# Designing a minibinder against a Tat pathway signal sequence protein from Spirosoma endophyticum

The binder covers a largely hydrophobic surface of its target, a Spirosoma endophyticum protein annotated as a Tat (twin-arginine translocation) pathway signal sequence. Strands bearing leucine and aromatic side chains form one part of this surface, a helical stretch rich in leucine and threonine forms another, and loops lie along the border.

Target sequence: MTEYNLNKLTRRKLINLAFTSAAFLAEVTQPAFKLELYYFEGHFIEVSYRKKKPVNEAVHWQICTVNHFPDSPDNTNYLTIYLTQITLPMGKMKN

The starting design is a 64-residue helical minibinder: NKAFDILLEYFKENRSQFYGAADGLYAMYKHAFAQGAKYAKEAEELLKKYEELMKLIEEFEKEV

Its second helix supplies most of the interface. Binder Met28 lies among target Leu25, Leu37, Phe44, Tyr82 and Leu83, binder His31 hydrogen-bonds to target Thr76, and binder Asp23 and Ala27 rest against target Tyr39.

All structures and binding effects described here are computed predictions, and none has been measured. Each step makes one or more changes to the binder and is compared with the current lead, the best design up to that point.

1. L7N puts a polar amide in place of binder Leu7, a loop residue that lies against target Met93. Predicted affinity is essentially unchanged, and the starting design remains the current lead. Asn7 still touches Met93 and adds a hydrogen bond to its backbone, a gain that may only offset the loss of leucine's hydrophobic surface.

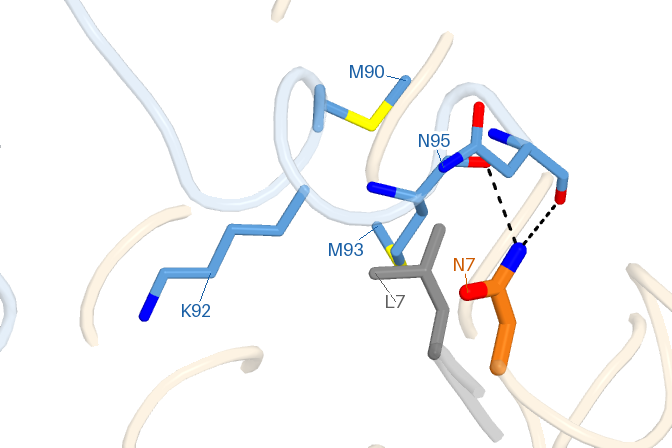
L7N near target Met90, Lys92 and Met93, with the old side chain in gray, the new one in orange and target residues in blue. Here and below, any dashes link polar atoms that lie close in one sampled model; the discussion ignores those that don't recur across predictions.

2. A21D/Q35H alters two residues of the binder's second helix: Ala21, which grazes target Ala23 and Leu25, and Gln35, which rests on target Thr76. Predicted affinity falls sharply, and the pair is dropped. The variant cannot be placed reliably on the target. A carboxylate beside nonpolar strand residues is a plausible cause, but the histidine may also contribute.

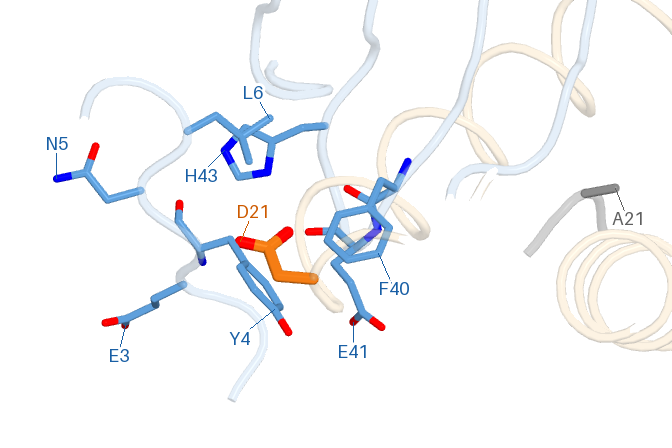
A21D, with the variant laid onto the earlier design's pose and target Glu3, Tyr4, Phe40 and Glu41 among the residues drawn.

3. A21W/L25S enlarges the same alanine and shrinks binder Leu25, which lightly touches target Leu25 and Leu88. The combination is predicted to impair binding severely and is not kept. No dependable binding geometry emerges. Tryptophan may be too large for the space by the strand, or serine may remove packing that supports the helix.

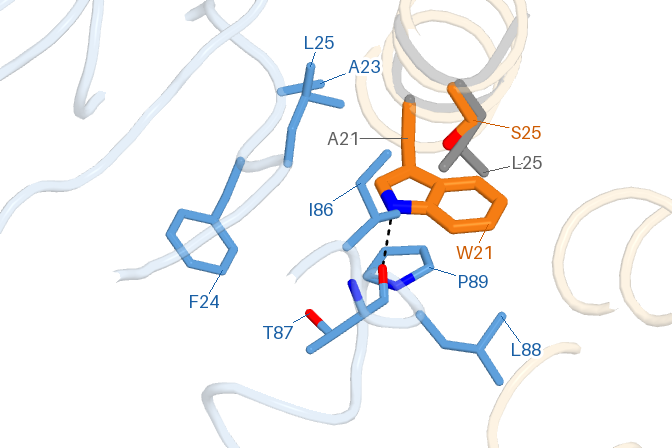
A21W/L25S with target Ala23, Leu25, Ile86 and Leu88.

4. Q35I replaces binder Gln35, on target Thr76, with a branched hydrocarbon side chain. Predicted affinity rises, and this variant becomes the current lead. Ile35 touches the same threonine, so the benefit probably lies in the character of the contact: isoleucine can cover the threonine's methyl group without taking a flexible, polar amide out of water.

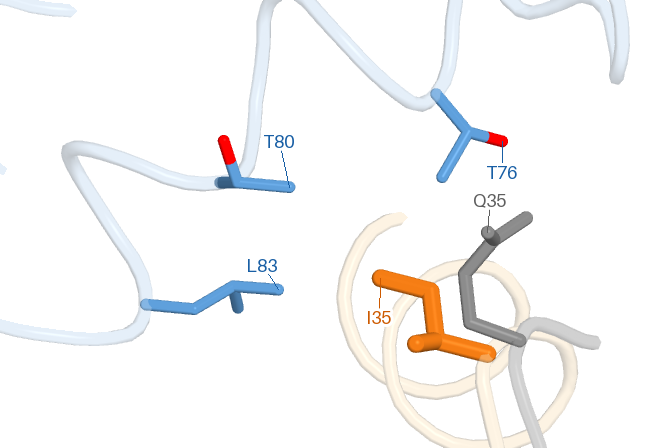
Q35I beside target Thr76, Thr80 and Leu83.

5. L25F introduces an aromatic ring at binder Leu25, which in the current lead only brushes target Leu25. Predicted affinity is lower, so leucine stays. The phenylalanine does make fuller contact with the target leucine, and that contact alone does not explain the loss. The rigid ring may fit poorly among its binder neighbours.

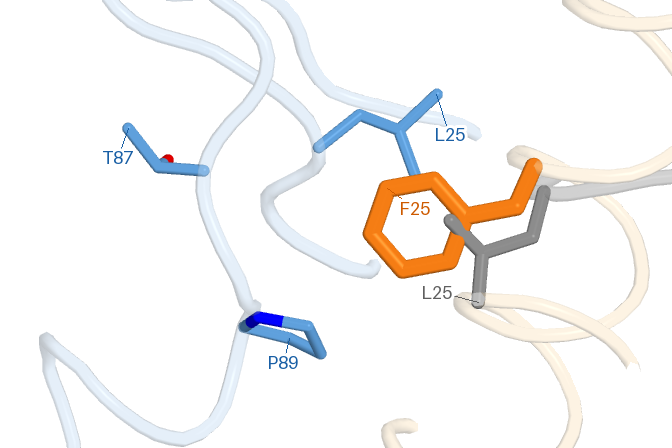
L25F with target Leu25, Thr87 and Pro89.

6. E52V/L56I places two beta-branched residues in the binder's third helix, where neither Glu52 nor Leu56 has a lasting contact with the target. Predicted affinity stays about level, and the current lead is retained. Val52 and Ile56 do not engage the target either, which probably accounts for the indifference.

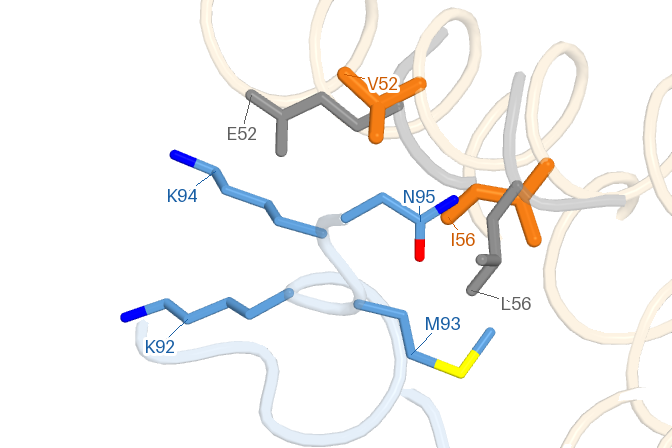
E52V/L56I with target Lys92, Met93, Lys94 and Asn95.

7. M28R/E42L changes binder Met28, seated against target Leu25, Leu37 and Phe44, and binder Glu42, which meets target Leu83 from the third helix. Predicted affinity decreases greatly, and both changes are discarded. The binder no longer has a well-defined position. Burying arginine's charge in a hydrophobic cluster is the likelier difficulty, although the two changes are not tested separately.

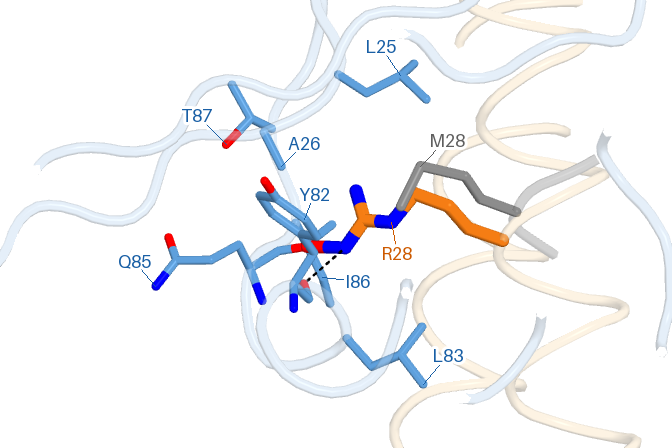
M28R with target Leu25, Tyr82, Leu83 and Ile86.

8. E59R reverses the charge of binder Glu59, a third-helix residue with no consistent partner on the target. There is little difference in predicted affinity, and the change is not adopted. Arg59 finds no partner either, so its charge presumably matters little. Elsewhere, binder Leu53 comes against target Met90 without evident benefit.

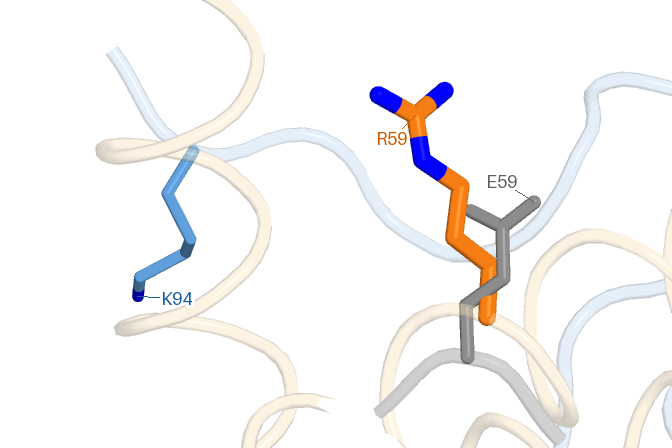
E59R with target Lys94.

9. L7F/D23R pairs a change at binder Leu7, which has no persistent target contact in the current lead, with a charge reversal at binder Asp23, which lies on target Tyr39. Predicted affinity is much lower, and the current lead stands. The modelled complex is too uncertain to assign contacts. A long arginine may disturb the fit against the tyrosine, or phenylalanine may rearrange the binder's loop.

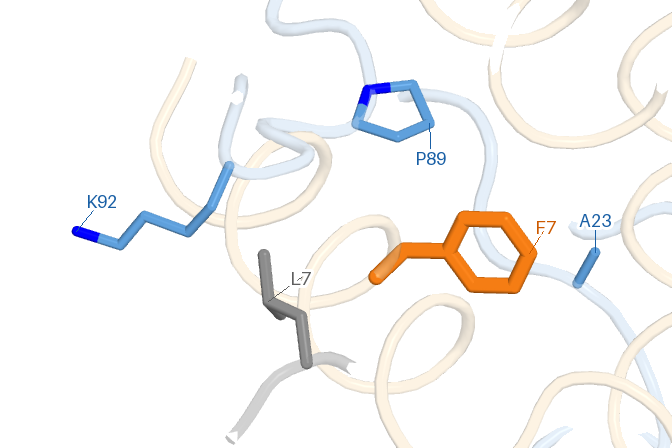
L7F, with the variant laid onto the earlier design's pose, near target Ala23, Pro89 and Lys92.

10. D23H/G24F puts rings at adjacent positions of the second helix. Binder Asp23 contacts target Tyr39, while binder Gly24 skims target Leu25 and Tyr39. Predicted affinity falls steeply, and neither change is kept. No reliable docked arrangement is found. Glycine probably lets the helix lie close to the target's strands, where phenylalanine would wedge them apart, though histidine may share responsibility.

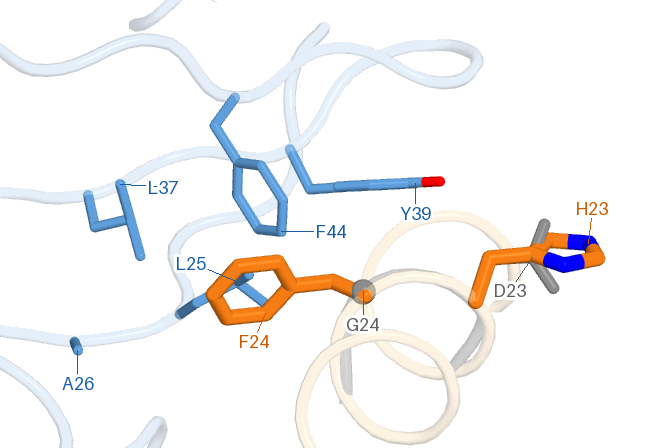
D23H/G24F, with the variant laid onto the earlier design's pose, near target Leu25, Leu37, Tyr39 and Phe44.

11. H31K replaces binder His31, which sits against target Phe44, Thr76 and Leu79 and hydrogen-bonds to target Asp71 and Thr76. This single change is predicted to impair binding greatly, so histidine stays. Lys31 touches target Asp71, Thr76 and Leu79 and bonds to the backbone of target Ser72, but loses the Phe44 contact and both original hydrogen bonds. The site appears to need a compact ring that combines packing with directed polar bonds, which a flexible cation does not reproduce.

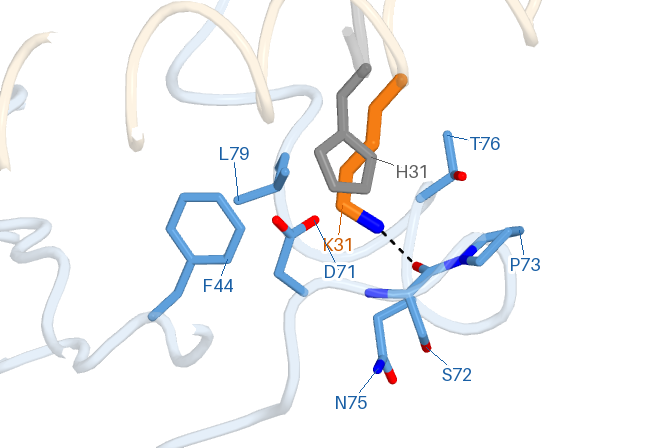
H31K among target Phe44, Asp71, Ser72, Thr76 and Leu79.

12. A3L/E42F adds hydrophobic bulk at binder Ala3, a loop residue without a regular target contact, and at binder Glu42, which touches target Leu83. Predicted affinity decreases, and the pair is set aside. Leu3 remains unengaged, Phe42 meets target Thr84 instead of Leu83, and binder Tyr39 loses its contact with target Thr80. The ring may shift this edge of the interface, although an effect of Leu3 cannot be excluded.

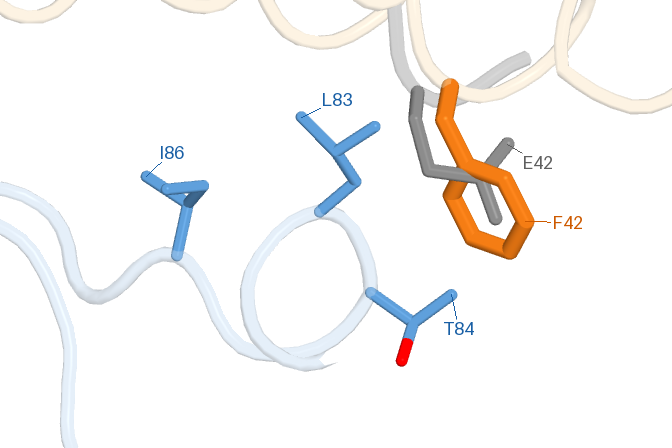
E42F beside target Leu83, Thr84 and Ile86.

13. Q17Y/L56E changes binder Gln17, which makes glancing contact with target Thr20 through Ala23, and binder Leu56, which has no stable target contact. Predicted affinity hardly moves, and the current lead is kept. Tyr17 lies against target Ala22, Ala23 and Met93, while Glu56 stays unengaged. The added contacts bring no net gain, perhaps because they are too exposed or because losing Leu56 offsets them.

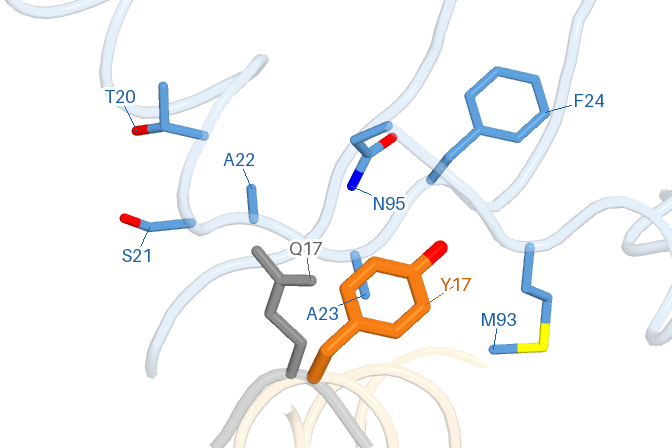
Q17Y with target Thr20, Ser21, Ala22, Ala23 and Met93.

14. N1S/G24F alters binder Asn1, which has no settled target contact, and binder Gly24, just within reach of target Leu25 and Tyr39. Predicted affinity is far lower, and the variant is discarded. As in step 10, the binder cannot be positioned with confidence. The two variants share only G24F, and its companion here is a mild terminal change, which strengthens the inference that phenylalanine does not fit at position 24.

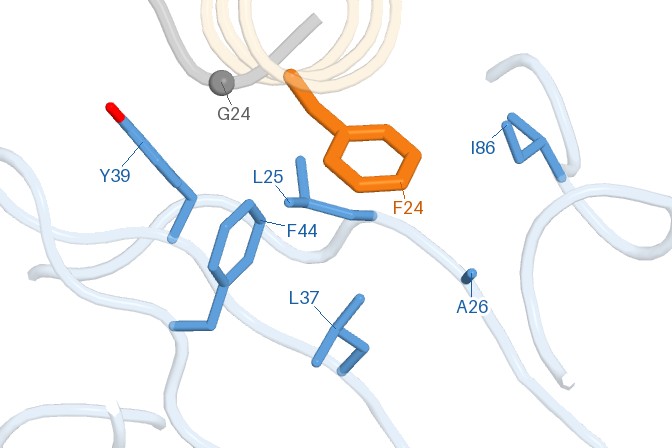
G24F with target Leu25, Leu37, Tyr39 and Phe44.

15. A32G/E52Q removes the methyl group that binder Ala32 sets against target Leu83 and neutralizes binder Glu52, which lies outside the interface. Predicted affinity falls by a large margin, and neither change is carried forward. Gly32 scarcely reaches Leu83, and Gln52 has no regular partner. Binder His31 loses its hydrogen bond to target Thr76, while binder Phe18, Ala27 and His31 gain contacts with target Met90, Phe44 and Ser72, respectively. Since position 52 tolerates valine in step 6, glycine is the likelier cause, perhaps by loosening the helix and letting it shift.

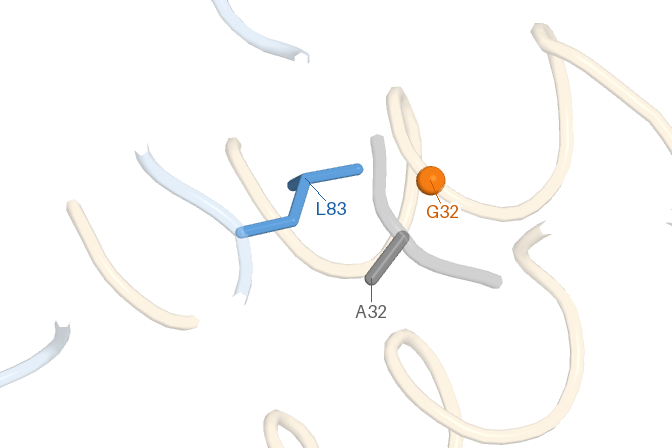
A32G opposite target Leu83.

16. L7N/Q17I changes binder Leu7, still without a lasting target contact, and binder Gln17, at the fringe of target Thr20 through Ala23. Predicted affinity increases, and both changes join Q35I in the current lead. Asn7 meets target Met90, Ile17 rests on target Ser21, and binder Phe18 gains contacts with target Met90 and Met93. Better seating against this methionine-bearing loop may explain the gain. L7N alone is neutral in step 1, which hints at a role for Ile17, but that comparison uses a different background.

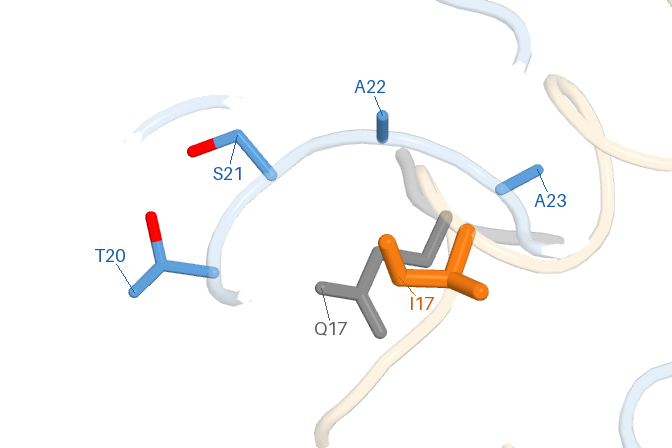
Q17I beside target Thr20, Ser21, Ala22 and Ala23.

17. G24A/E58D adds a methyl group at binder Gly24, close to target Leu25 and Tyr39, and shortens binder Glu58, which does not engage the target. The pair is predicted to impair binding and is dropped. Ala24 presses on both target residues and Asp58 remains free, but binder Ile17, Phe18 and Lys49 lose contact with target Ser21, Met93 and Ile86, respectively. Even a methyl group may prop the helix away, though aspartate's weaker helix preference could also matter.

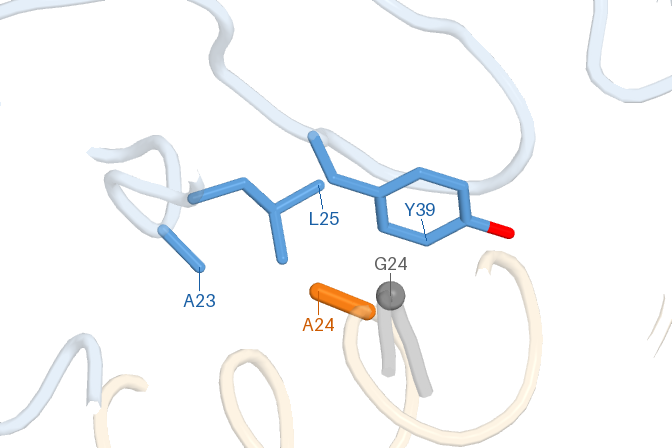
G24A with target Ala23, Leu25 and Tyr39.

18. Y10S/A40E makes two binder positions more polar, Tyr10 in the first helix and Ala40 in the third. Neither has a sustained target contact. Predicted affinity is higher, and the variant becomes the current lead. Ser10 and Glu40 also stay off the target, but binder Asn1 now touches target Lys94 and binder Ile6 touches target Met90. The effect seems indirect, possibly a resettling of the binder's N-terminal segment, and cannot be assigned to either change alone.

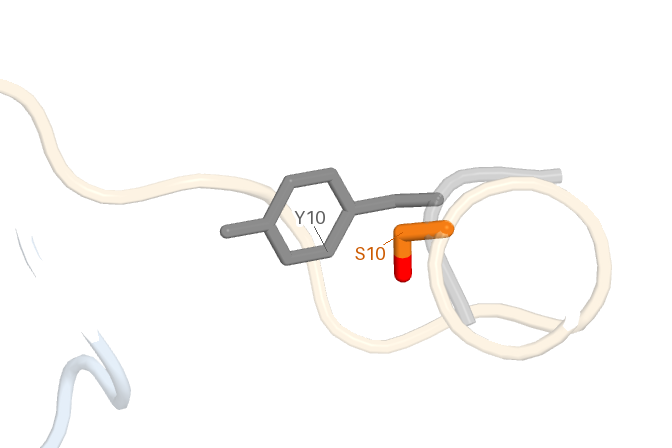
Y10S, with no target residue near enough to be drawn.

19. A27Y/K30Q enlarges binder Ala27, which lies on target Tyr39, and neutralizes binder Lys30, which forms a salt bridge with target Asp71. Predicted affinity decreases sharply, and the current lead is retained. Tyr27 touches target Tyr39 and Asp71, but Gln30 has no partner, and binder His31 loses its contact with target Phe44 and its hydrogen bond to Asp71. Binder Asn1 also leaves target Lys94, while binder Lys2 reaches target Phe24, Glu36 and Tyr38. Crowding by tyrosine, loss of the charge pair, or both may disrupt the network around Asp71.

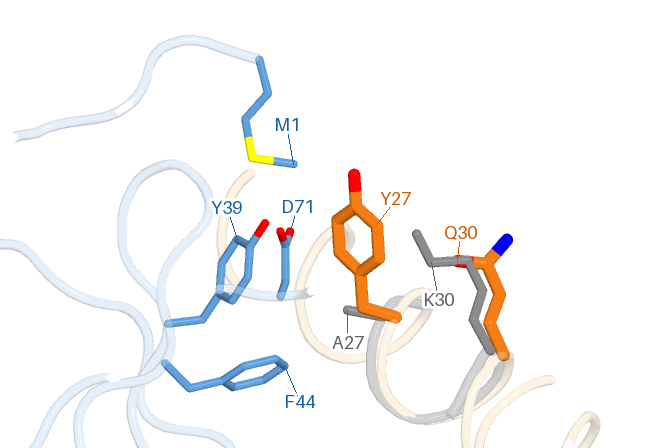
A27Y/K30Q with target Tyr39, Phe44 and Asp71.

The best design overall comes from step 18 and carries L7N/Y10S/Q17I/Q35I/A40E. Its predicted affinity is far higher than that of the starting design, and its interface is modelled with confidence.

Final sequence: NKAFDINLESFKENRSIFYGAADGLYAMYKHAFAIGAKYEKEAEELLKKYEELMKLIEEFEKEV

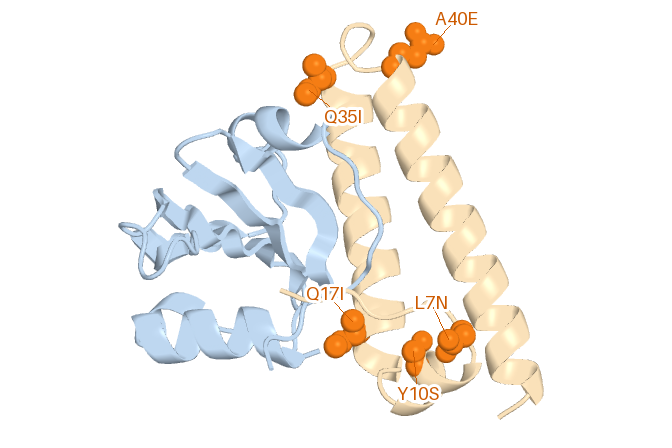
The whole final complex, with the target in pale blue, the binder in pale orange and the side chains that differ from the start as orange spheres.

Against this target, the predictions favor a closely fitted second helix with a hydrophobic centre and a polar edge. Binder Met28 provides an uncharged, flexible side chain for target Leu37, Phe44 and Tyr82. Binder His31 sets its ring against target Phe44 and Leu79 while hydrogen-bonding to target Asp71 and Thr76, and binder Lys30 supplies a positive charge for that aspartate. Single changes give the clearest evidence for histidine over lysine at binder position 31, isoleucine over glutamine at 35, and leucine over phenylalanine at 25.

Around these anchors, the favored binder residues are small: glycine at 24 and alanine at 21, 27 and 32, with Asp23 retained against target Tyr39. Binder Tyr39, Glu42, Leu46 and Lys49 extend the interface over target Thr80, Leu83, Thr84 and Ile86. Binder Ile17 lies on target Ala23, and the binder's N-terminal segment meets the target loop from Met90 to Lys94. L7N/Q17I and Y10S/A40E are favored as pairs, whereas binder positions 52, 56 and 59 appear tolerant.

The predictions argue against added bulk at binder positions 21, 24, 27 and 42, charge at 21 or 28, glycine at 32, and loss of the charge at 30, although these warnings rest on paired changes. Several variants gain a local contact while predicted affinity falls, so the side chains to prefer are those that fit without disturbing the contacts already in place.